Engineer: The target is the DUF3562 domain-containing protein from Mycobacteriaceae.
Target sequence: MLKIDEGEQIANVQDRLMKRFTDVPAEQVSATVAQAHKHFITSTVRDYVALLVERRAHAELQASLHRRG
Starting design, an antibody Fv with heavy chain H: and light chain L:: VH: EVQLVESGGALVQPGRSLRLSCAASGFTFSDVYFHWVRQAPGKGLEWVSGIDDNGSLTGYADSVKGRFTISRDNAKNSLYLQVNSLRAEDTALYYCVKNLTRLRGSRTNPDDEKYWGQGTLVTVSS VL: DIVMTQFPLSLPVTPGEPASISCRSSQSVSESNLPSFLDWYLQKPGQSPQLLIYLGSKRASGVPDRFSGSGSGTDFTLKISRVEAEDVGVYYCMQSYNGNTFGQGTRLEIK

In silico complex, binder last:
Amino acid sequence: MLKIDEGEQIANVQDRLMKRFTDVPAEQVSATVAQAHKHFITSTVRDYVALLVERRAHAELQASLHRRG
Amino acid sequence: EVQLVESGGALVQPGRSLRLSCAASGFTFSDVYFHWVRQAPGKGLEWVSGIDDNGSLTGYADSVKGRFTISRDNAKNSLYLQVNSLRAEDTALYYCVKNLTRLRGSRTNPDDEKYWGQGTLVTVSS
Amino acid sequence: DIVMTQFPLSLPVTPGEPASISCRSSQSVSESNLPSFLDWYLQKPGQSPQLLIYLGSKRASGVPDRFSGSGSGTDFTLKISRVEAEDVGVYYCMQSYNGNTFGQGTRLEIK
Repeated sequence: MLKIDEGEQIANVQDRLMKRFTDVPAEQVSATVAQAHKHFITSTVRDYVALLVERRAHAELQASLHRRG
Repeated sequence: EVQLVESGGALVQPGRSLRLSCAASGFTFSDVYFHWVRQAPGKGLEWVSGIDDNGSLTGYADSVKGRFTISRDNAKNSLYLQVNSLRAEDTALYYCVKNLTRLRGSRTNPDDEKYWGQGTLVTVSS
Repeated sequence: DIVMTQFPLSLPVTPGEPASISCRSSQSVSESNLPSFLDWYLQKPGQSPQLLIYLGSKRASGVPDRFSGSGSGTDFTLKISRVEAEDVGVYYCMQSYNGNTFGQGTRLEIK
């Protein structure tokens, strides 16, 4: 079985979101993804963590743009 | 065979500290996430803390935040839980629980019955 | 925190008969197009807990097919189609969607 680092999966999430949210500083995207990842760090089943992190971070980034107006 | 052996549980007075250890073998320790789960005598299971494969991300139950610290030493294949400011409600059998990092697109197969230790007992009593 | 509530807390059964244990979460433990992050464990007398069901309905390796899990959102059920003597113990549900939270346990006993 080839091992794939969850950290690599999260890096790919960061890259996709940075490309989608070009009006948000890259550091803010990275921090939002890291916080979302921390939210799921204790899950016993890891198969969906990257997807959950992306969905959560995307929603938070969208909300932050509304707050900025 | 996967083995997880907890140690460090003791009878202590409230306000004291202990360091719990989990010695692991039978797998590549540095690839694996871990949890601590506790069980008060005659009571149910309570998740306590979790840690990723290199210790950069940690999580805690609200009941232990600020008092307990999870850590790991990948060179020694060991997981730790520093338990400070112990209270009567911390009395429990503390289990070390192994988790896995999975390949992208692979299904998780968590056979957790093979990956729980036997527990180490912490008793906090005046 | 997501609170997990099990019912019943004590379940006496006659061997050979079915059993059903319910678990309710205070918030959804699922997202659209994903399975539920809901596990079931059995703790036999004097043993560490062992996983029975994960992702709401998938049996762990070595678990007999008389065990099945179902449900979604906030309501989940573990069923045992024909209870055997070795099924005695305490059953816990656990969510791993947001943090980790166990139900209070259901003690299954032979009457």
Everything discussed here, structures and outcomes alike, is computed; none of it was measured in an assay.

Engineer: Does the pair L:Ser32→Trp in CDR-L1 and L:Leu55→Trp in CDR-L2 disrupt the binder's association with the target?

Analyst: Yes, association is predicted to be disrupted, by a plain margin. Neither the starting design nor the mutant has a pose worth trusting, so contacts can't say why. Both replacements bring in a large aromatic ring, and crowding is one possible reason. The starting design remains the best design so far. Residue numbers simply count along each chain.

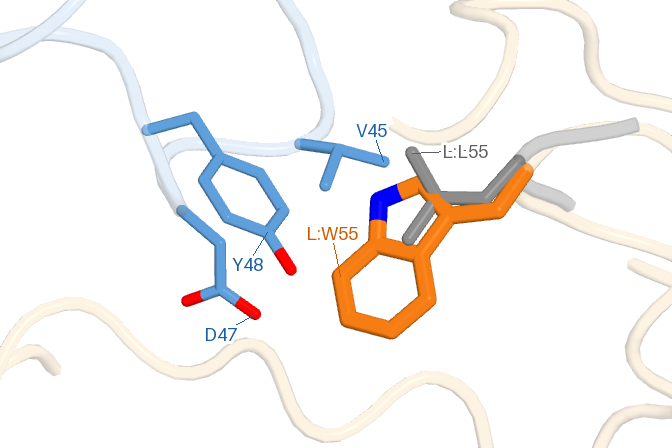
Close-up of L:Leu55→Trp, with the old side chain in gray, the new one in orange and target residues Val45, Asp47 and Tyr48 in blue. These views use one predicted model apiece and draw its polar contacts as dashes; the description keeps to bonds found in a majority of the models.

Engineer: What's the likely effect of H:Leu100→Asp in CDR-H3, L:Glu31→Gly in CDR-L1 and L:Gly99→Arg in CDR-L3?

Analyst: Likely a plain loss in predicted binding, so the starting design stays. There is still no reliable pose to consult. All three replacements alter charge, and Arg99 is also far bulkier than glycine. Either change could hurt, but the trio can't be separated.

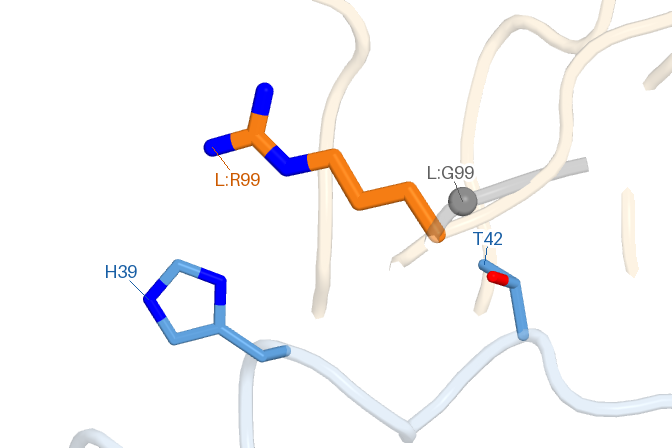
Close-up of L:Gly99→Arg, with target residues His39 and Thr42.

Engineer: Is H:Tyr33→Glu in CDR-H1, together with L:Ser32→Asn in CDR-L1, an upgrade over the best design so far?

Analyst: No, it's a sideways move by prediction, and the starting design is kept. Asn32 is still small and polar, like the serine. Glu33 is a bigger change, giving up an aromatic ring for a negative charge. Without a dependable pose, the contacts don't explain why the pair comes out level.

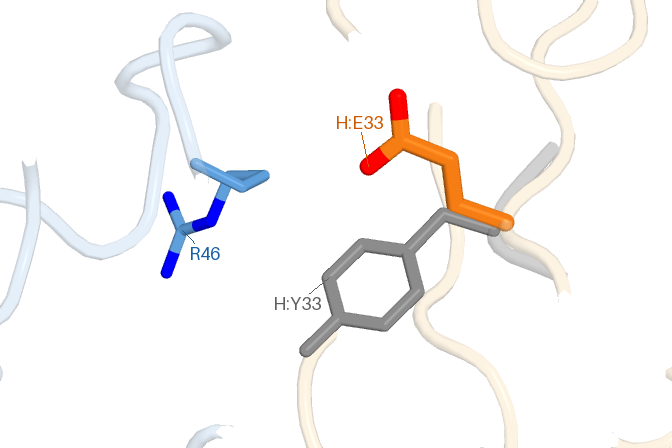
Close-up of H:Tyr33→Glu, the old binder laid onto the new pose, with target residue Arg46.

Engineer: What's the verdict on H:Tyr33→Gly in CDR-H1 with H:Thr101→Ile and H:Thr108→Val in CDR-H3?

Analyst: Unfavourable, with plainly weaker predicted binding; nothing is carried forward. Again no trustworthy pose exists. Gly33 has no side chain to offer, whereas Glu33 at least kept a sizeable one, so lost bulk may matter. The two threonines also lose their hydroxyls, so the blame can't be assigned.

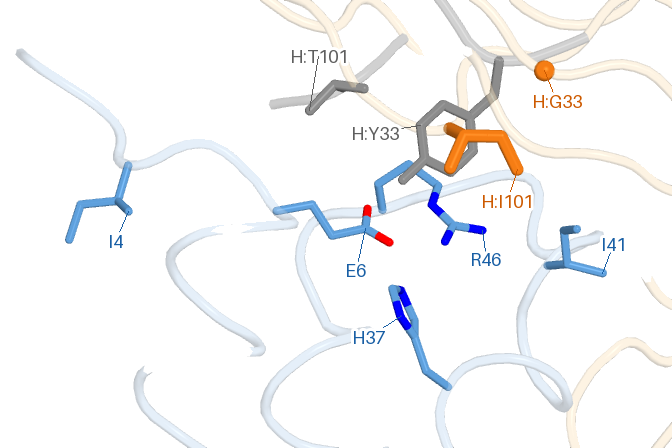
Close-up of H:Tyr33→Gly and H:Thr101→Ile, with target residues Ile4, Glu6, His37, Ile41 and Arg46.

Engineer: Does H:Ser106→Leu in CDR-H3, paired with L:Leu34→Asn in CDR-L1, disrupt association with the target?

Analyst: Yes, association is predicted to be plainly disrupted, and the starting design stands. The pair swaps polarity in both directions: a greasy side chain replaces a polar one at H:106, and the reverse happens at L:34. Either could be costly, but no reliable contacts show which.

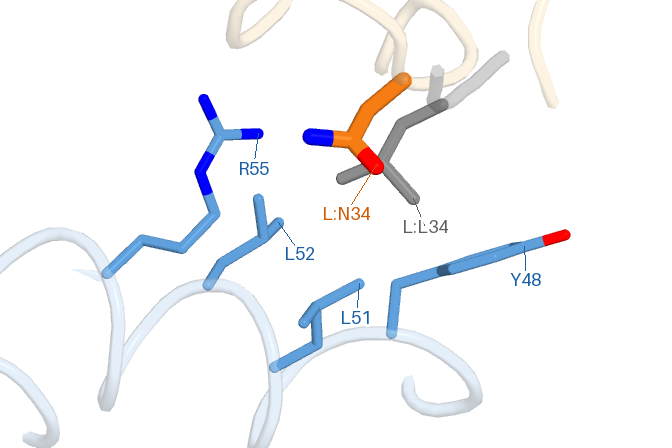
Close-up of L:Leu34→Asn, with target residues Tyr48, Leu51, Leu52 and Arg55.

Engineer: What's the likely effect of H:Pro110→Arg in CDR-H3 and L:Leu55→Met in CDR-L2?

Analyst: Likely no real change in predicted binding, so neither replacement is kept. Methionine is greasy and close to leucine in size, unlike the tryptophan placed at L:55 earlier, which may be why it is tolerated. Arg110 is a much more drastic change, yet no clear penalty appears. The pose is too uncertain to say more.

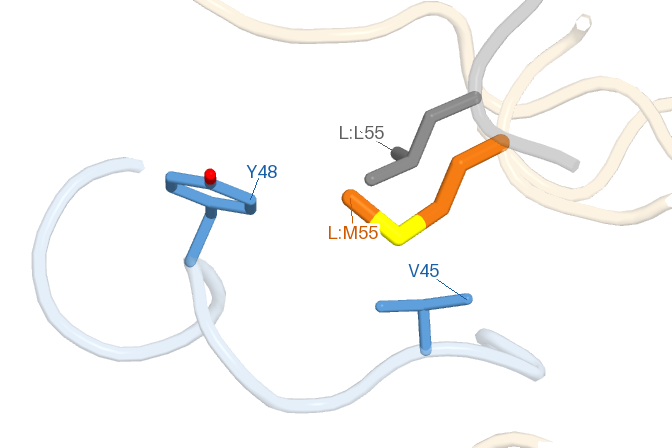
Close-up of L:Leu55→Met, with target residues Val45 and Tyr48.

Engineer: Is the CDR-H3 pair H:Arg102→Tyr and H:Leu103→Asn an upgrade over the best design so far?

Analyst: No, it's predicted to be a sideways move, and the starting design holds its place. The pair removes a positive charge and a greasy side chain. Perhaps neither is essential, though opposite effects could also cancel. There are no dependable contacts to settle it.

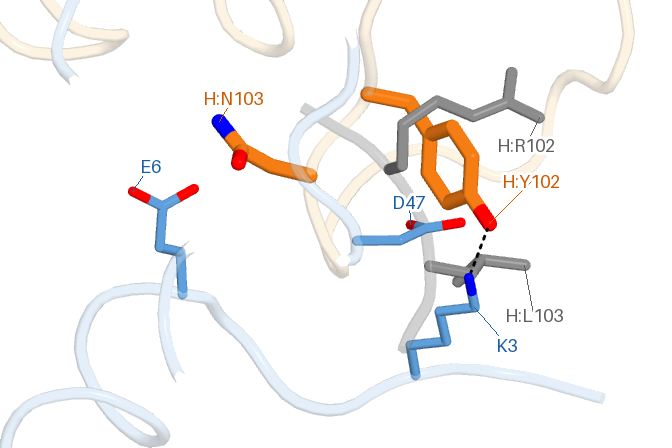
Close-up of H:Arg102→Tyr and H:Leu103→Asn, the old binder laid onto the new pose, with target residues Lys3, Glu6 and Asp47.

Engineer: What's the verdict on H:Leu103→Val and H:Thr108→Leu in CDR-H3 with L:Ser96→Met in CDR-L3?

Analyst: Neutral. Predicted binding is about unchanged, and the best design so far is still the starting one. Val103 is a modest trim of a greasy side chain, while Leu108 and Met96 turn polar positions greasy. With no trustworthy pose, we can say only that the combination is tolerated.

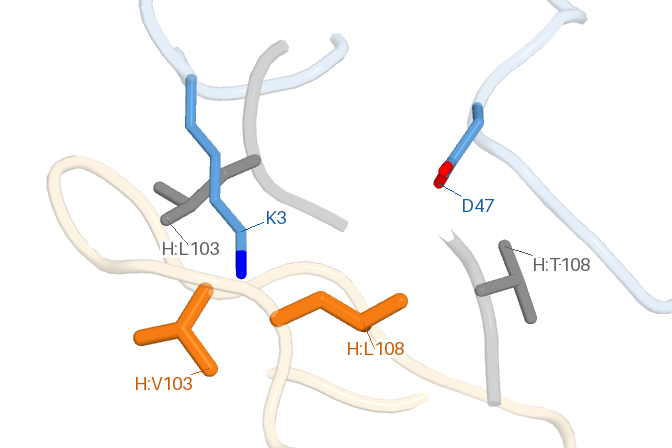
Close-up of H:Leu103→Val and H:Thr108→Leu, the old binder laid onto the new pose, with target residues Lys3 and Asp47.

Engineer: Does H:Arg104→Lys with H:Thr108→Ser, both in CDR-H3, disrupt the association?

Analyst: No, association is predicted to be essentially unaffected, and the starting design is retained. Both replacements are conservative: lysine keeps the positive charge and serine keeps the hydroxyl. That likeness may explain the level result, though no reliable contacts confirm it.

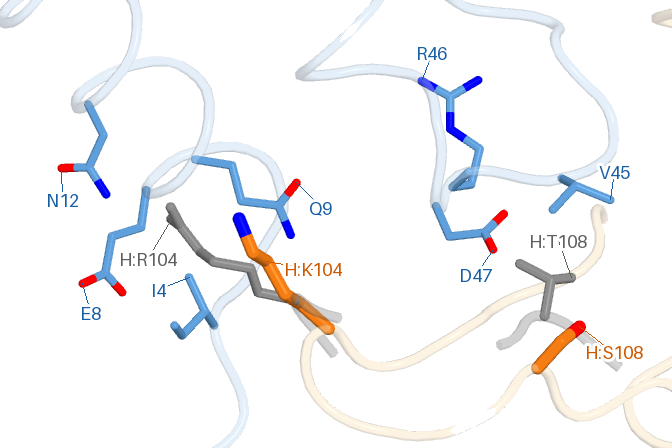
Close-up of H:Arg104→Lys and H:Thr108→Ser, with target residues Ile4, Glu8, Gln9, Asn12, Val45, Arg46 and Asp47.

Engineer: What's the likely effect of H:Tyr33→Glu in CDR-H1, H:Arg102→Gln in CDR-H3 and L:Asn100→Leu in CDR-L3?

Analyst: Likely a plain loss in predicted binding, leaving the starting design in front. Glu33 has already appeared in a neutral mutant, as has the loss of charge at H:102. That makes Leu100 a suspect, but the three may simply combine badly, and no dependable pose helps to decide.

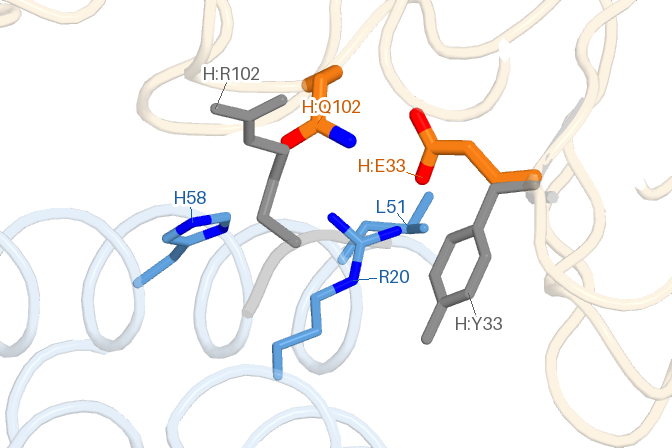
Close-up of H:Tyr33→Glu and H:Arg102→Gln, the old binder laid onto the new pose, with target residues Arg20, Leu51 and His58.

Engineer: Is H:Tyr33→Ser in CDR-H1, with H:Arg104→Thr in CDR-H3 and L:Pro35→Leu in CDR-L1, an upgrade?

Analyst: No, it's a plain downgrade by prediction, and the starting design stays. Ser33 is much smaller than tyrosine, and Thr104 drops the charge that lysine preserved. Leu35 gives up a rigid proline. Any of these might hurt; without a reliable pose, none can be singled out.

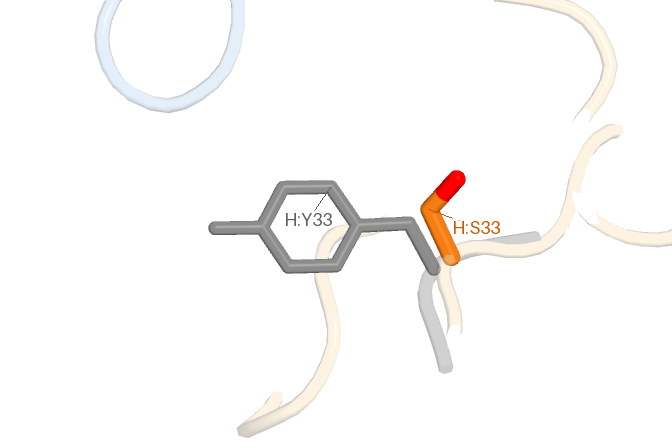
Close-up of H:Tyr33→Ser, the old binder laid onto the new pose, with no target residue close enough to be drawn.

Engineer: What's the verdict on H:Asn109→Ser in CDR-H3 and L:Asn100→Met in CDR-L3?

Analyst: Favourable: predicted binding improves by a large margin. This mutant becomes the best design so far, and both replacements are carried forward. It also has a pose that can be read. Met100 packs against the target's Thr42, where its long, greasy side chain probably offers more surface than asparagine did. Ser109 makes no lasting contact with the target. That points towards Met100, but the two were not tested apart. Nor is greasiness alone a guarantee, since Leu100 came in a losing trio.

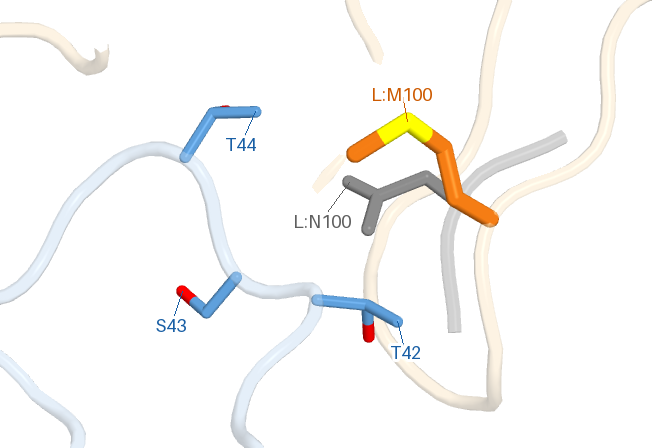
Close-up of L:Asn100→Met, with target residues Thr42, Ser43 and Thr44.

Engineer: Starting from that design, does L:Ser32→Trp with L:Pro35→Leu, both in CDR-L1, disrupt the association?

Analyst: Yes, association is predicted to be badly disrupted, so both are dropped. In the best design so far, the backbone of Ser32 hydrogen-bonds to the target's Arg55, and Pro35 packs against its Tyr48. The mutant has no reliable pose, so neither contact can be counted on. Trp32's bulk and the loss of proline's rigidity are both plausible causes. Each replacement has now appeared in two losing mutants, always in company.

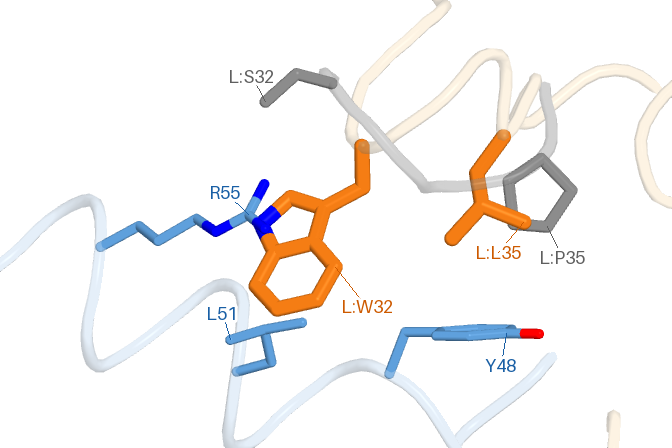
Close-up of L:Ser32→Trp and L:Pro35→Leu, the mutant laid onto the earlier design's pose, with target residues Tyr48, Leu51 and Arg55.

Engineer: What's the likely effect of H:Leu100→His and H:Thr101→Ala in CDR-H3 with L:Ser32→Pro in CDR-L1?

Analyst: Likely a plain gain in predicted binding. All three replacements are carried forward, on top of Ser109 and Met100. Before, H:Leu100 met the target's Thr44 through a hydrogen bond between backbones. His100 hydrogen-bonds to Thr44 and also packs against it, which may suit a polar ring beside a threonine. Ala101, where the threonine had no steady contact, now lightly grazes Thr44, Val45 and Arg46. Pro32 keeps only a faint touch on Arg55 in place of the serine's backbone hydrogen bond. His100 shows the clearest new contacts, but the trio shares the credit.

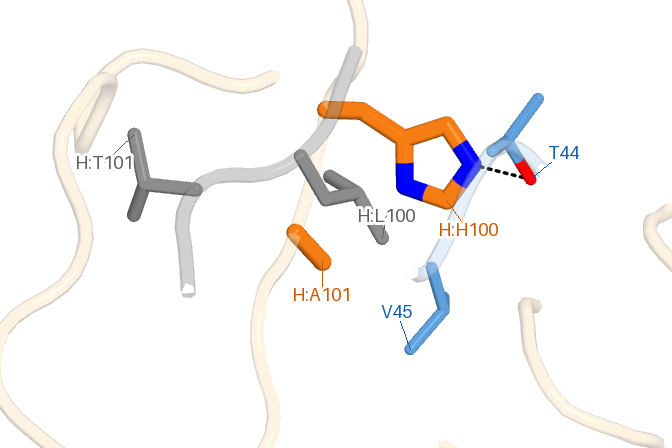
Close-up of H:Leu100→His and H:Thr101→Ala, with target residues Thr44 and Val45.

Engineer: Is L:Pro35→Met in CDR-L1, with L:Tyr97→Trp and L:Met100→Gln in CDR-L3, an upgrade over this new best?

Analyst: No, it's predicted to be a severe downgrade, and the best design so far is unchanged. There, Pro35 packs against the target's Tyr48 and Met100 against Thr42, while Tyr97 makes only slight contact with His39, Phe40 and Leu52. The mutant has no dependable pose in which to find these contacts. Gln100 is polar where methionine was greasy, a likely handicap for packing, but the other two replacements may contribute.

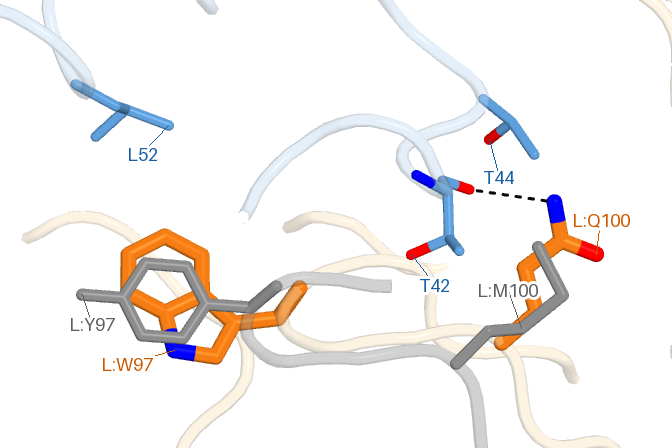
Close-up of L:Met100→Gln and L:Tyr97→Trp, with target residues Thr42, Thr44 and Leu52.

Engineer: What's the verdict on H:Asp52→Asn and H:Asn54→Asp in CDR-H2 with L:Phe37→Leu in CDR-L1?

Analyst: Unfavourable, with much weaker predicted binding; none is kept. The heavy-chain contacts hardly move: residue 52 brushes the target's Ile41 before and after, and residue 54 has no steady contact either way. Phe37, however, packs against Tyr48 and Leu52, while Leu37 only skims Ser43 and Leu52. L:Ser96 gains packing and a backbone hydrogen bond with Ser43, evidently not enough to compensate. The smaller, non-aromatic leucine probably fills this spot poorly.

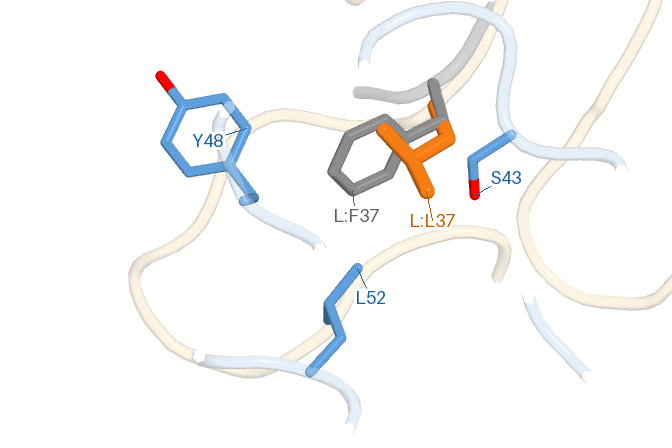
Close-up of L:Phe37→Leu, with target residues Ser43, Tyr48 and Leu52.

Engineer: Does H:Asn54→Asp in CDR-H2, H:Asp111→Glu in CDR-H3 and L:Phe37→Leu in CDR-L1 disrupt the association?

Analyst: Yes, association is again predicted to be heavily disrupted, and the best design so far stays put. Neither heavy-chain position has a steady target contact before or after its replacement. The visible loss is once more at L:37, where firm packing on Tyr48 and Leu52 shrinks to slight contact with Ser43 and Leu52. The lost aromatic ring is the likeliest reason.

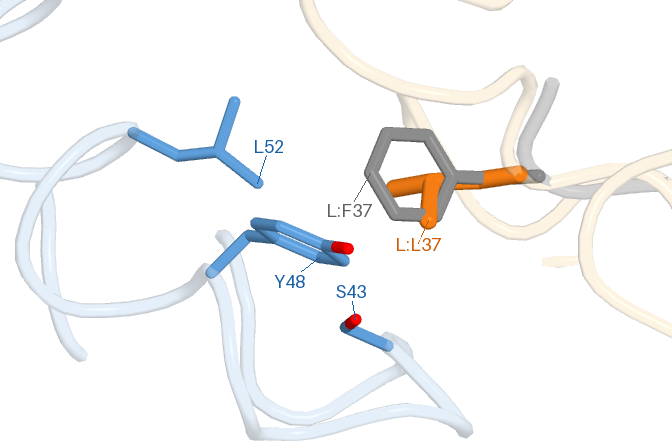
Close-up of L:Phe37→Leu, in the mutant that also carries H:Asn54→Asp and H:Asp111→Glu, with target residues Ser43, Tyr48 and Leu52.

Engineer: What's the likely effect of H:Asp111→Glu in CDR-H3 and L:Phe37→Leu in CDR-L1, without the CDR-H2 change?

Analyst: Likely a large loss in predicted binding, so both are rejected. Glu111, like the aspartate, has no steady target contact, and Leu37 shows the same weakened packing. New contacts do appear: H:Leu103 on the target's Lys3, L:Glu31 on Arg55 and L:Met94 on Thr44. They don't rescue the mutant. L:Phe37→Leu is the one replacement common to all three of these heavy losses, which makes it the leading suspect, though it was never tried alone.

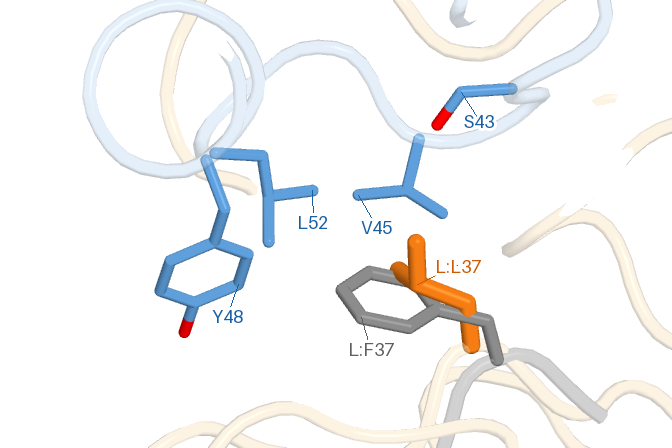
Close-up of L:Phe37→Leu, in the mutant that also carries H:Asp111→Glu, with target residues Ser43, Val45, Tyr48 and Leu52.

Engineer: Which design finishes as the best?

Analyst: The one with H:Leu100→His, H:Thr101→Ala, H:Asn109→Ser, L:Ser32→Pro and L:Asn100→Met. It is predicted to bind far better than the starting design, and its modelled interface earns moderate confidence.
Final design: VH: EVQLVESGGALVQPGRSLRLSCAASGFTFSDVYFHWVRQAPGKGLEWVSGIDDNGSLTGYADSVKGRFTISRDNAKNSLYLQVNSLRAEDTALYYCVKNHARLRGSRTSPDDEKYWGQGTLVTVSS VL: DIVMTQFPLSLPVTPGEPASISCRSSQSVSEPNLPSFLDWYLQKPGQSPQLLIYLGSKRASGVPDRFSGSGSGTDFTLKISRVEAEDVGVYYCMQSYNGMTFGQGTRLEIK

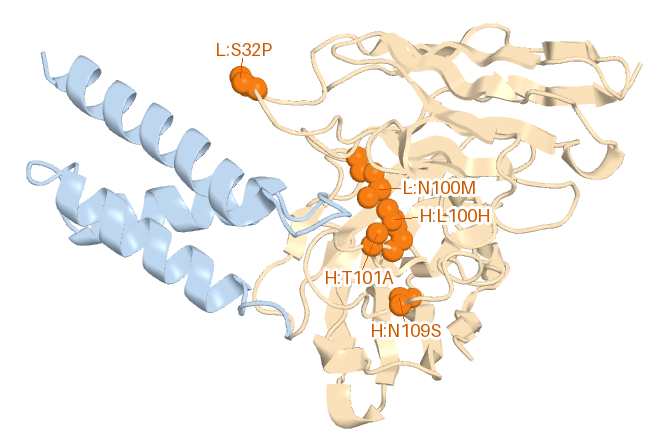
The whole final complex, with the target in pale blue, the binder in pale orange and the side chains that differ from the start as orange spheres.

Engineer: What does this target want from a binder?

Analyst: The predictions favor a greasy light-chain patch against the target's helical Tyr48, Leu51 and Leu52. L:Leu34, L:Pro35 and L:Phe37 form it. Keep the aromatic ring at L:37, and avoid leucine or methionine at L:35 and asparagine at L:34; each came only in losing mutants, though always with other replacements. Nearby, L:Leu55 packs on Val45. Methionine there came out level, while tryptophan came in a losing pair.

Around Thr42 and Thr44, the predictions favor methionine at L:100 and histidine at H:100. Leucine or glutamine at L:100, and aspartate at H:100, appeared only in losing combinations. H:His35 and H:Trp47 also pack on Thr42, and H:Leu57 covers His37, Lys38 and Ile41; these three were never varied.

Polar partners matter too. H:Tyr33 hydrogen-bonds to Glu6 and packs on Ile41 and Arg46. Glycine and serine there came in losing mutants, while glutamate came out level once and worse once. L:Glu31 forms a salt bridge with Arg55, so an acid makes sense there. L:Asn98 hydrogen-bonds to His39, and the backbone of L:Gly99 to Thr42, a reason to be wary of bulk at L:99.

At L:32, proline came with a gain and tryptophan only with losses. The predictions are more relaxed about H:103 and H:108 in CDR-H3, where several replacements came out level.